User: The target is an alkyl hydroperoxide reductase/thiol-specific antioxidant/Mal allergen protein from Sphaerobacter: MTTTDTKRHAIPGRGDQIDYFTATGSDGETIRTRDYYMRRNLALVFSHGPDCAACRDLLRGLARQYAAARAEDGQVIAVVAGEPAAAEALRHDLDLPFPVVADADLAVHARFGLVEDGAPLAAIFVTDRYGTIYDASVADATHQMMAPEEVPGWLEFVACEC

The starting binder is a nanobody: QVQLQESGGGLVQPGGSLRLSCAASGSVSSIEIYGWYRQDPGKGRELVALINRKSIAKYAGSVKGRFTISRDNAKNTVYLEMSSLKPEDTAVYYCNAETKNPDFRLDDFWGQGTQVTVSS

This is the structural model for those sequences.
């Protein structure tokens, strides 16, 4: 049976490590999620395409929460299901202060099990600095998922006790 | 290896209160997170509350303001104080402990569960 990678990946949950990836940011810079290993807790955010109103509201909310997330030693990285130019326009229009990956071919979404019938799903994963997932929130058909205001509290929850 | 034993379940009228306890034994120094989950027949387990080593807690929206998780590290015991109980809180409640293994994945350990029934 010859299949695409979309069916081999289950959506990871609590206790799993994220699949680290390297991708091109919407601004052309290379984004390597492994650079945050042992350095930053992560909120890894997957969105529908750049014209999804609910995803735009989510990302706008995360922009408002970014200072609080950084205070918990966290980083936000968004993976947008769209072409680089559209993802960069989104980043600019919403004044997003965090890296944005353009995932036009859905390769990154698929690695996280976030492709259903050829369409992207939206999700948030909150991890500690070792990439271990402590909360995973996948949008349902009505776009119900973790509110952006909850992200800093989860990043605080996962912070190392050193 | 961690073993968990719940207690404190029972029958209570709406608006009432219960305190669940969970005693941990075995490799208790390795426990990163305690949790309480609940399950209705035929459904998956639903997260109720988590508490980390720093006693920072997270709650499901449906119980926030009514339930309190706490831990007593000297006794290796985690508690769930439940107040303003509603019929929809009826479930088997499970204690959970998560340990971080050397590859940084979390391993789950579960108790046997304790029944909480809220009915008039």
């Amino acid at each position: 049976m010859t299949t695409t990678d979309t069916k081999r990946h289950a959506i990871p949950g609590r206790g799993d490590q994220i699949d680290y990836f390297t991708a091109t940011g919407s601004d052309g810079e290379t984004i390597r999620t492994r650079d945050y290993y042992m350095r930053r807790n992560l909120a890894l955010v997957f969105s529908h395409g750049p014209d999804c109103a609910a995803c735009r509201d989510l990302l706008r909310g995360l922009a408002r929460q970014y200072a609080a997330a950084r205070a918990e030693d966290g980083q936000v990285i968004a993976v947008v299901a769209g072409e680089p130019a559209a993802a960069e326009a989104l980043r600019h229009d919403l004044d997003l202060p965090f890296p944005v990956v353009a995932d036009a071919d859905l390769a990154v979404h698929a690695r996280f099990g976030l492709v259903e019938d050829g369409a992207p799903l939206a999700a948030i994963f909150v991890t500690d600095r070792y990439g271990t997932i402590y909360d995973a929130s996948v949008a349902d058909a009505t776009h119900q998922m973790m509110a952006p205001e909850e992200v800093p509290g989860w990043l605080e929850f996962v912070a190392c006790e050193c | 290896q961690v073993q968990l034993q719940e207690s404190g379940g029972g029958l209570v009228q709406p608006g009432g209160s219960l305190r669940l306890s969970c005693a941990a034994s075995g490799s208790v120094s390795s426990i990163e997170i305690y949790g309480w989950y609940r399950q209705d027949p035929g459904k998956g387990r639903e997260l109720v509350a988590l508490i980390n080593r720093k006693s920072i807690a997270k709650y499901a929206g449906s119980v926030k303001g009514r339930f309190t998780i706490s831990r007593d590290n000297a006794k290796n015991t985690v508690y769930l104080e439940m107040s303003s109980l509603k019929p929809e809180d009826t479930a088997v409640y499970y204690c959970n402990a998560e340990t971080k293994n050397p590859d940084f994945r979390l391993d789950d350990f579960w108790g046997q569960g304790t029944q909480v029934t809220v009915s008039s």

Where do they meet?

Advisor: The binder's CDR1 and CDR2 loops gather around Phe157 on a target helix, while CDR3 lies against target loop residues Arg14 to Asp16 and strand residues Thr132 and Tyr134. Numbering is sequential along each chain, not an antibody scheme. Every structure and outcome here is a computational estimate, not a measurement. Each trial starts from the best design so far, the parent.

User: Classify p.Leu50Glu/p.Asn52Ile/p.Lys58Leu/p.Leu106Met as affinity-enhancing, affinity-reducing or neutral.

Advisor: Strongly affinity-reducing, by prediction. No reliable pose emerges. In the parent, Leu50, Asn52 and Lys58 all touch target Phe157, so a charge at 50 may be unwelcome, but no single replacement can be blamed.

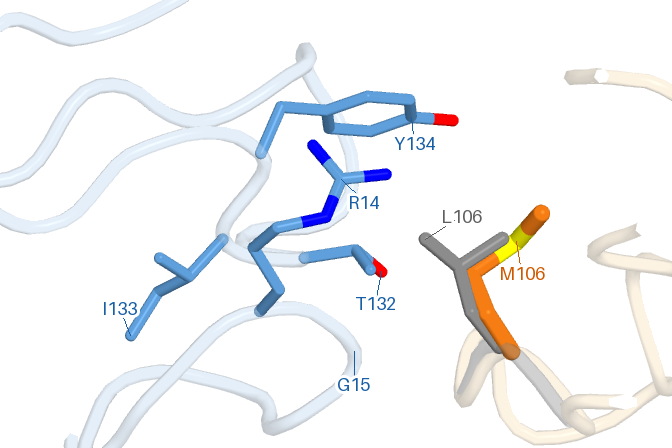
The p.Leu106Met replacement is overlaid on the parent's pose, old side chain gray and new orange, with target Gly15, Thr132 and Tyr134 in blue. Only one of the repeated predictions is pictured each time, with dashes for its possible hydrogen bonds; the text follows the consensus of the predictions, so the two can differ.

User: Is p.Asp103Glu/p.Leu106Phe going to bind worse?

Advisor: No, it is predicted to bind about equally, so the parent stays. Phe106 keeps leucine's packing and backbone hydrogen bond to target Gly15 and also reaches target Arg14, while binder Lys100 loses its hydrogen bond to target Tyr134. Either acid at 103 only grazes target Gln17.

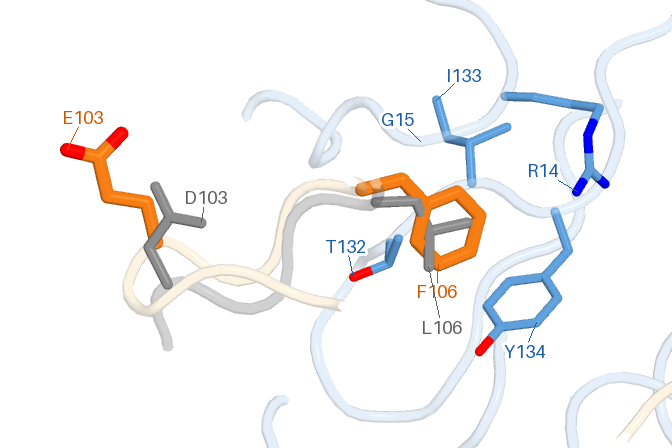
Shown is p.Asp103Glu/p.Leu106Phe with target Arg14, Gly15 and Tyr134.

User: How would p.Ile33Arg change engagement with the target?

Advisor: It greatly weakens predicted engagement. Ile33 rests against target Tyr134 and Phe157, whereas the variant cannot be placed with confidence. A long, charged side chain probably fits poorly against these rings.

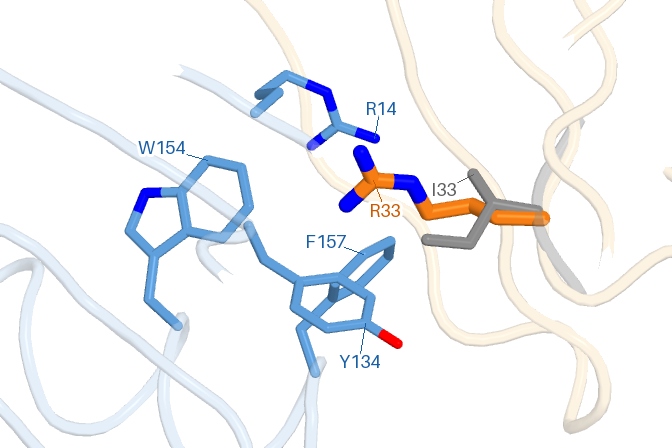
Here p.Ile33Arg is overlaid on the parent's pose beside target Tyr134 and Phe157.

User: Is p.Glu32Ile an upgrade over the parent?

Advisor: Yes, a predicted upgrade, and it is carried forward. Glu32 in CDR1 has no steady contact, and isoleucine just brushes target Tyr134. Binder Lys100 and Phe104 gain packing against target Thr132 and Tyr37 respectively, so the benefit may be indirect.

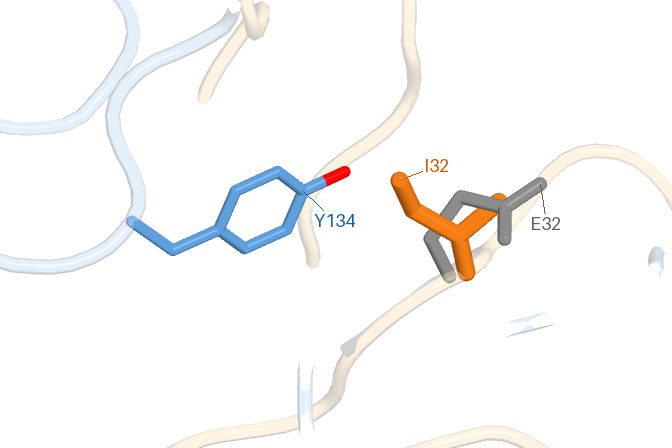
The p.Glu32Ile replacement appears with target Tyr134.

User: Gain, loss or no change from p.Ile33Met?

Advisor: A large computed loss. Methionine keeps both aromatic contacts and adds target Arg14, though binder Lys100 stops packing against target Thr132. These contacts hardly explain so large a drop.

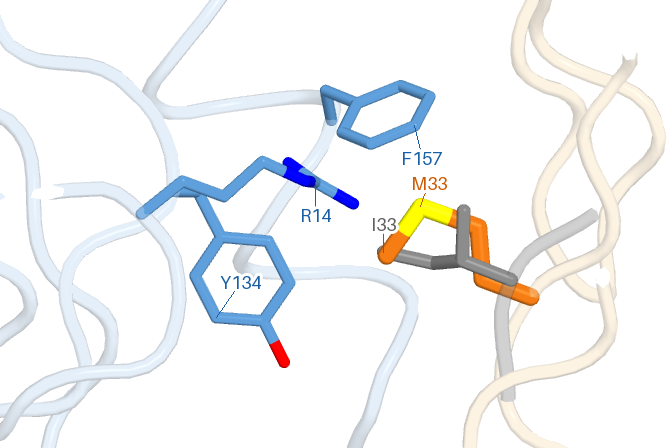
Target Arg14, Tyr134 and Phe157 are drawn with p.Ile33Met.

User: Is the p.Ile33Trp version a better binder than the parent?

Advisor: No, it is predicted to be far poorer. Isoleucine's fit against target Tyr134 and Phe157 gives way to an uncertain pose. Together with arginine and methionine, this suggests little room for longer side chains.

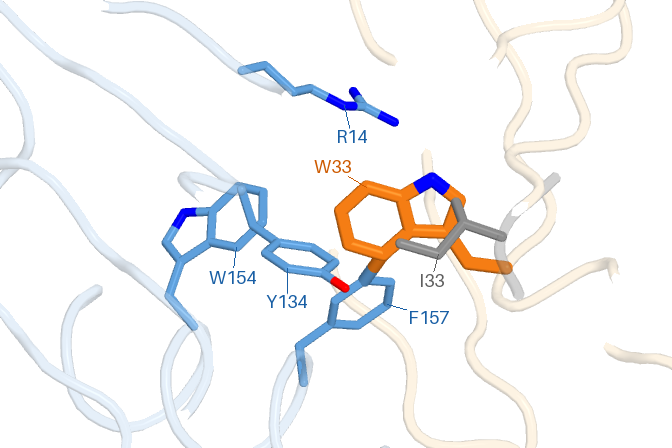
The parent's pose carries an overlay of p.Ile33Trp, with target Tyr134, Trp154 and Phe157.

User: How would you classify p.Leu50Tyr/p.Ile56Phe/p.Phe104Leu/p.Arg105His?

Advisor: Sharply affinity-reducing in the predictions. His105 loses arginine's salt bridge to target Asp16, Leu104 trades target Tyr37 for Gln17, and Phe56 trades target Phe157 for Cys160. Tyr50 adds a hydrogen bond to target Arg14, apparently too little to compensate, though the individual effects cannot be separated.

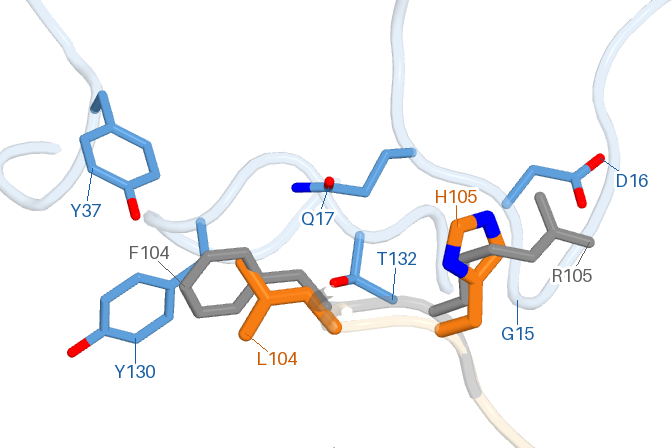
Shown is p.Phe104Leu/p.Arg105His with target Asp16, Gln17, Tyr37 and Tyr130.

User: Is p.Lys58Ile/p.Phe104His going to bind worse?

Advisor: No, it is expected to bind better, and becomes the parent. Ile58 covers target Trp154 and Phe157 as lysine does, and a nonpolar side chain may suit those rings better. His104 keeps target Tyr130 and the backbone hydrogen bond to Thr132, but loses packing against target Tyr37. Either replacement could be responsible.

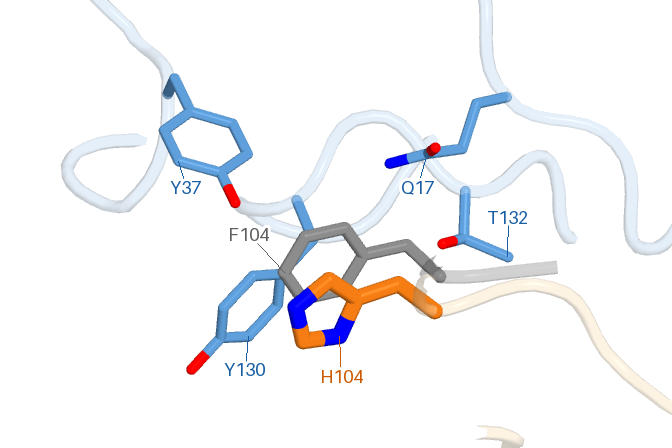
The p.Phe104His replacement appears with target Tyr37, Tyr130 and Thr132.

User: How would p.Ile56Lys/p.Thr99Glu change engagement?

Advisor: It leaves modelled engagement about unchanged, and neither replacement is kept. Lys56 retains isoleucine's packing and adds a salt bridge to target Glu156, while position 99 has no lasting contact either way. The cost of stripping water from the charges may cancel the bridge's benefit.

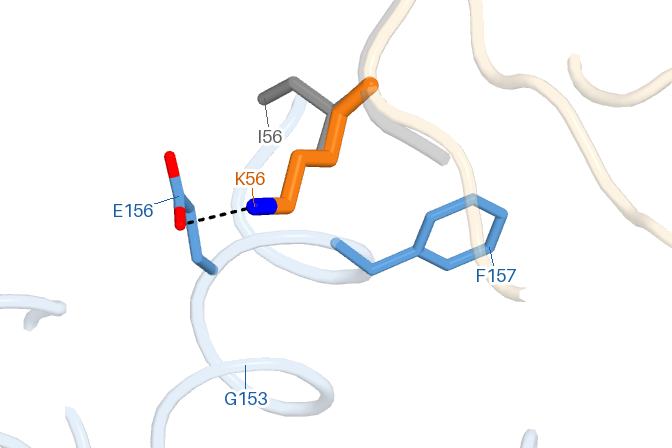
Target Glu156 and Phe157 are drawn with p.Ile56Lys.

User: Is p.Leu106Val an upgrade?

Advisor: No, a steep predicted downgrade. Leu106 touches target Arg14, Gly15, Thr132 and Tyr134. Valine keeps only Thr132 and loses the backbone hydrogen bond to Gly15. Shorter and branched nearer the backbone, it probably cannot span the target's loop and strand.

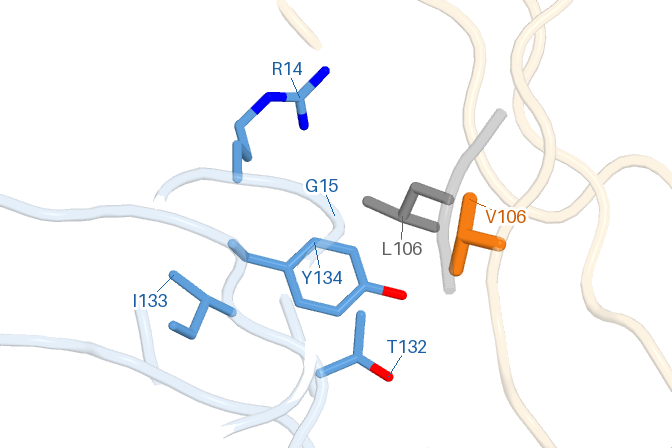
Shown is p.Leu106Val with target Arg14, Gly15, Thr132 and Tyr134.

User: Gain, loss or no change from p.Ile56Lys/p.Ala57Thr?

Advisor: Essentially no computed change, so the parent stands. Lys56 again forms a salt bridge with target Glu156 but now leaves target Phe157, which Thr57 only skims. Once more, the added charge pair brings no evident net benefit.

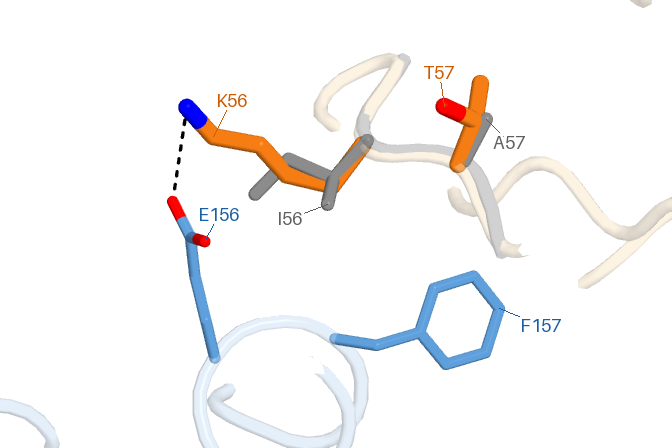
Here p.Ile56Lys/p.Ala57Thr appears with target Glu156 and Phe157.

User: Is the p.Ile33Val/p.Ala57Thr/p.Asp103Gly/p.Asp108Ser version a better binder than the parent?

Advisor: Yes, it is the better binder by prediction, and all four are carried forward. The smaller Val33 keeps target Phe157 but gives up Tyr134, and the other three make little or no contact. Binder Lys100 and His104 gain hydrogen bonds to target Thr132 and Tyr37 respectively. CDR3 may settle better, but those bonds also appear in the neutral p.Ile56Lys/p.Thr99Glu trial, so the cause is unclear.

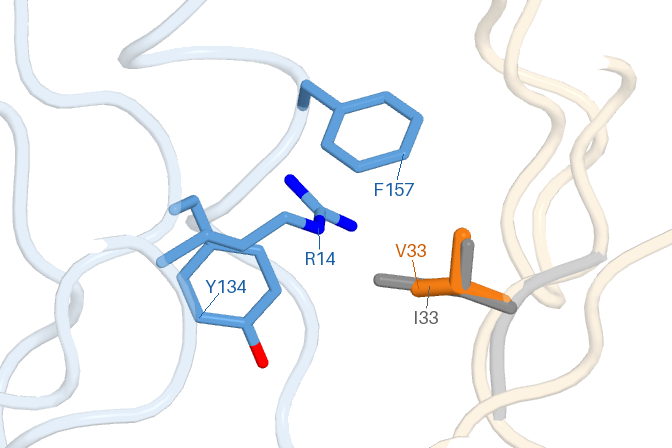
Target Arg14, Tyr134 and Phe157 are drawn with p.Ile33Val.

User: Classify p.Ile58Tyr/p.Leu106Asp for affinity.

Advisor: Strongly affinity-reducing, as modelled, with no dependable pose. Aspartate puts a short, charged side chain where leucine packs between target loop and strand, a likely cause. Tyr58 might also crowd target Trp154 and Phe157.

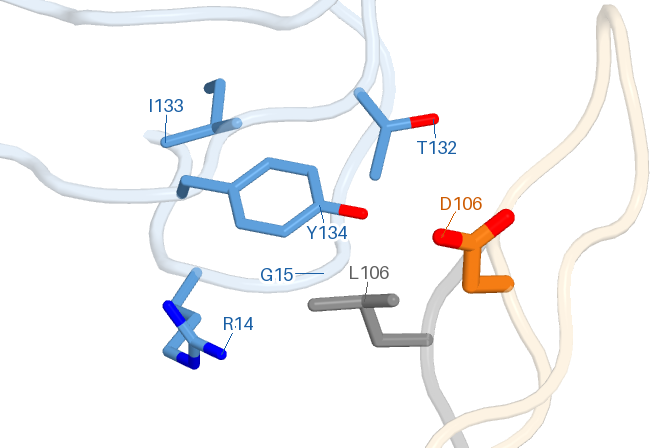
Here p.Leu106Asp is overlaid on the parent's pose beside target Gly15, Thr132 and Tyr134.

User: Is p.Arg105Gly/p.Leu106Pro going to bind worse?

Advisor: Yes, predicted binding is much worse. Gly105 loses the salt bridge to target Asp16. Pro106, lacking a backbone NH, loses the hydrogen bond to target Gly15 and touches only target Thr132. Binder Lys100 also parts from target Asp128 and Thr132, suggesting a wider disturbance of CDR3.

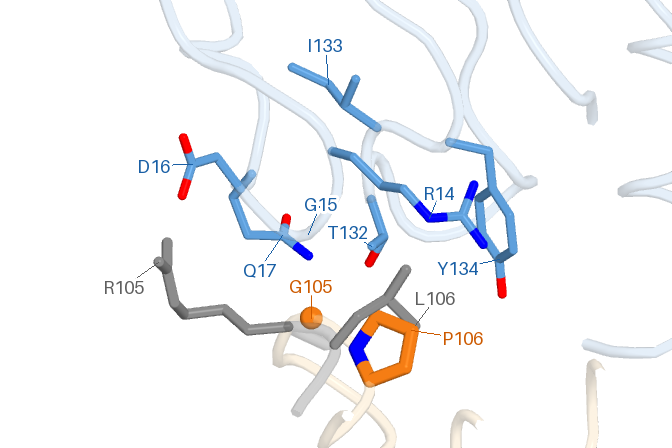
Shown is p.Arg105Gly/p.Leu106Pro with target Gly15, Asp16 and Thr132.

User: How would p.Ile32Val/p.Asn52Trp/p.Ile56Asn/p.Thr57Phe change engagement?

Advisor: It greatly weakens computed engagement. Trp52 reaches target Tyr134 but forfeits asparagine's hydrogen bond to the target Phe157 backbone. Asn56 gains hydrogen bonds to the target backbone while losing packing against target Glu156. Val32 loses a faint contact, and Phe57 still only grazes the target. The lost bond at 52 may matter, but it is not tested alone.

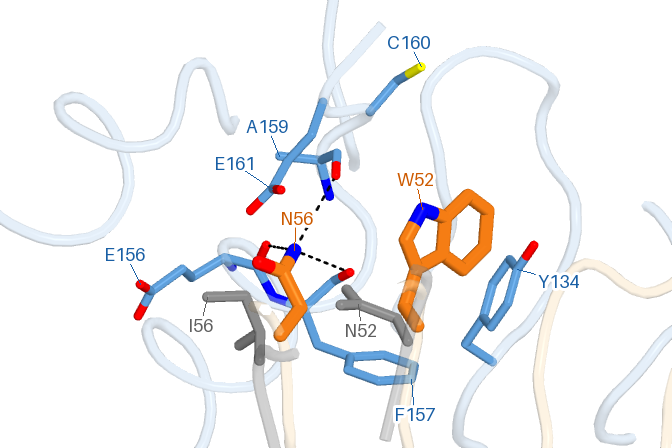
Target Tyr134, Glu156 and Phe157 are drawn with p.Asn52Trp/p.Ile56Asn.

User: Which design is best overall?

Advisor: The one carrying p.Glu32Ile/p.Ile33Val/p.Ala57Thr/p.Lys58Ile/p.Asp103Gly/p.Phe104His/p.Asp108Ser. It has a confidently modelled interface and is predicted to bind far better than the start.

Its sequence is: QVQLQESGGGLVQPGGSLRLSCAASGSVSSIIVYGWYRQDPGKGRELVALINRKSITIYAGSVKGRFTISRDNAKNTVYLEMSSLKPEDTAVYYCNAETKNPGHRLDSFWGQGTQVTVSS

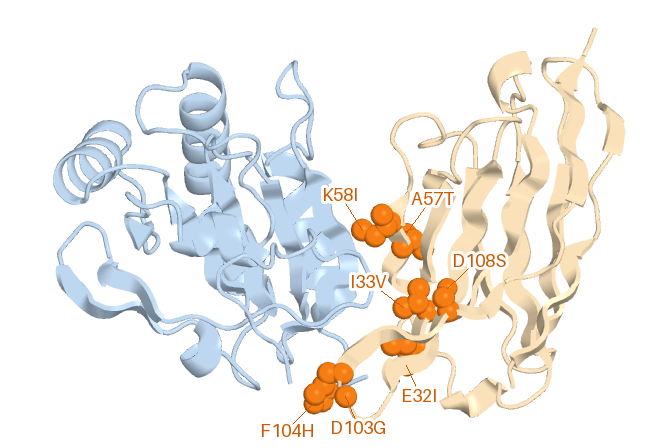
The whole final complex shows the target in pale blue, the binder in pale orange and side chains that differ from the start as orange spheres.

User: What does this target want from a binder?

Advisor: The predictions favor compact nonpolar side chains around target Trp154 and Phe157: binder Val33 or Ile33, Leu50, Ile56 and Ile58, alongside framework Leu47, with Asn52 bonding to the target backbone. Position 56 also tolerates lysine, and at the edge, position 32 does better with isoleucine than glutamate.

In CDR3, they favor leucine at 106, or phenylalanine, to span the target's loop and strand and preserve the backbone bond to target Gly15. The best design pairs binder Glu98, Lys100 and Arg105 with target Arg14, Asp128 and Asp16 respectively, and sets binder His104 against target Tyr37 and Tyr130.

They argue most directly against long or bulky side chains at 33 and valine at 106. Less certainly, since the evidence comes from combined replacements, they disfavor acids at 50 or 106, proline at 106, and giving up Asn52 or Arg105.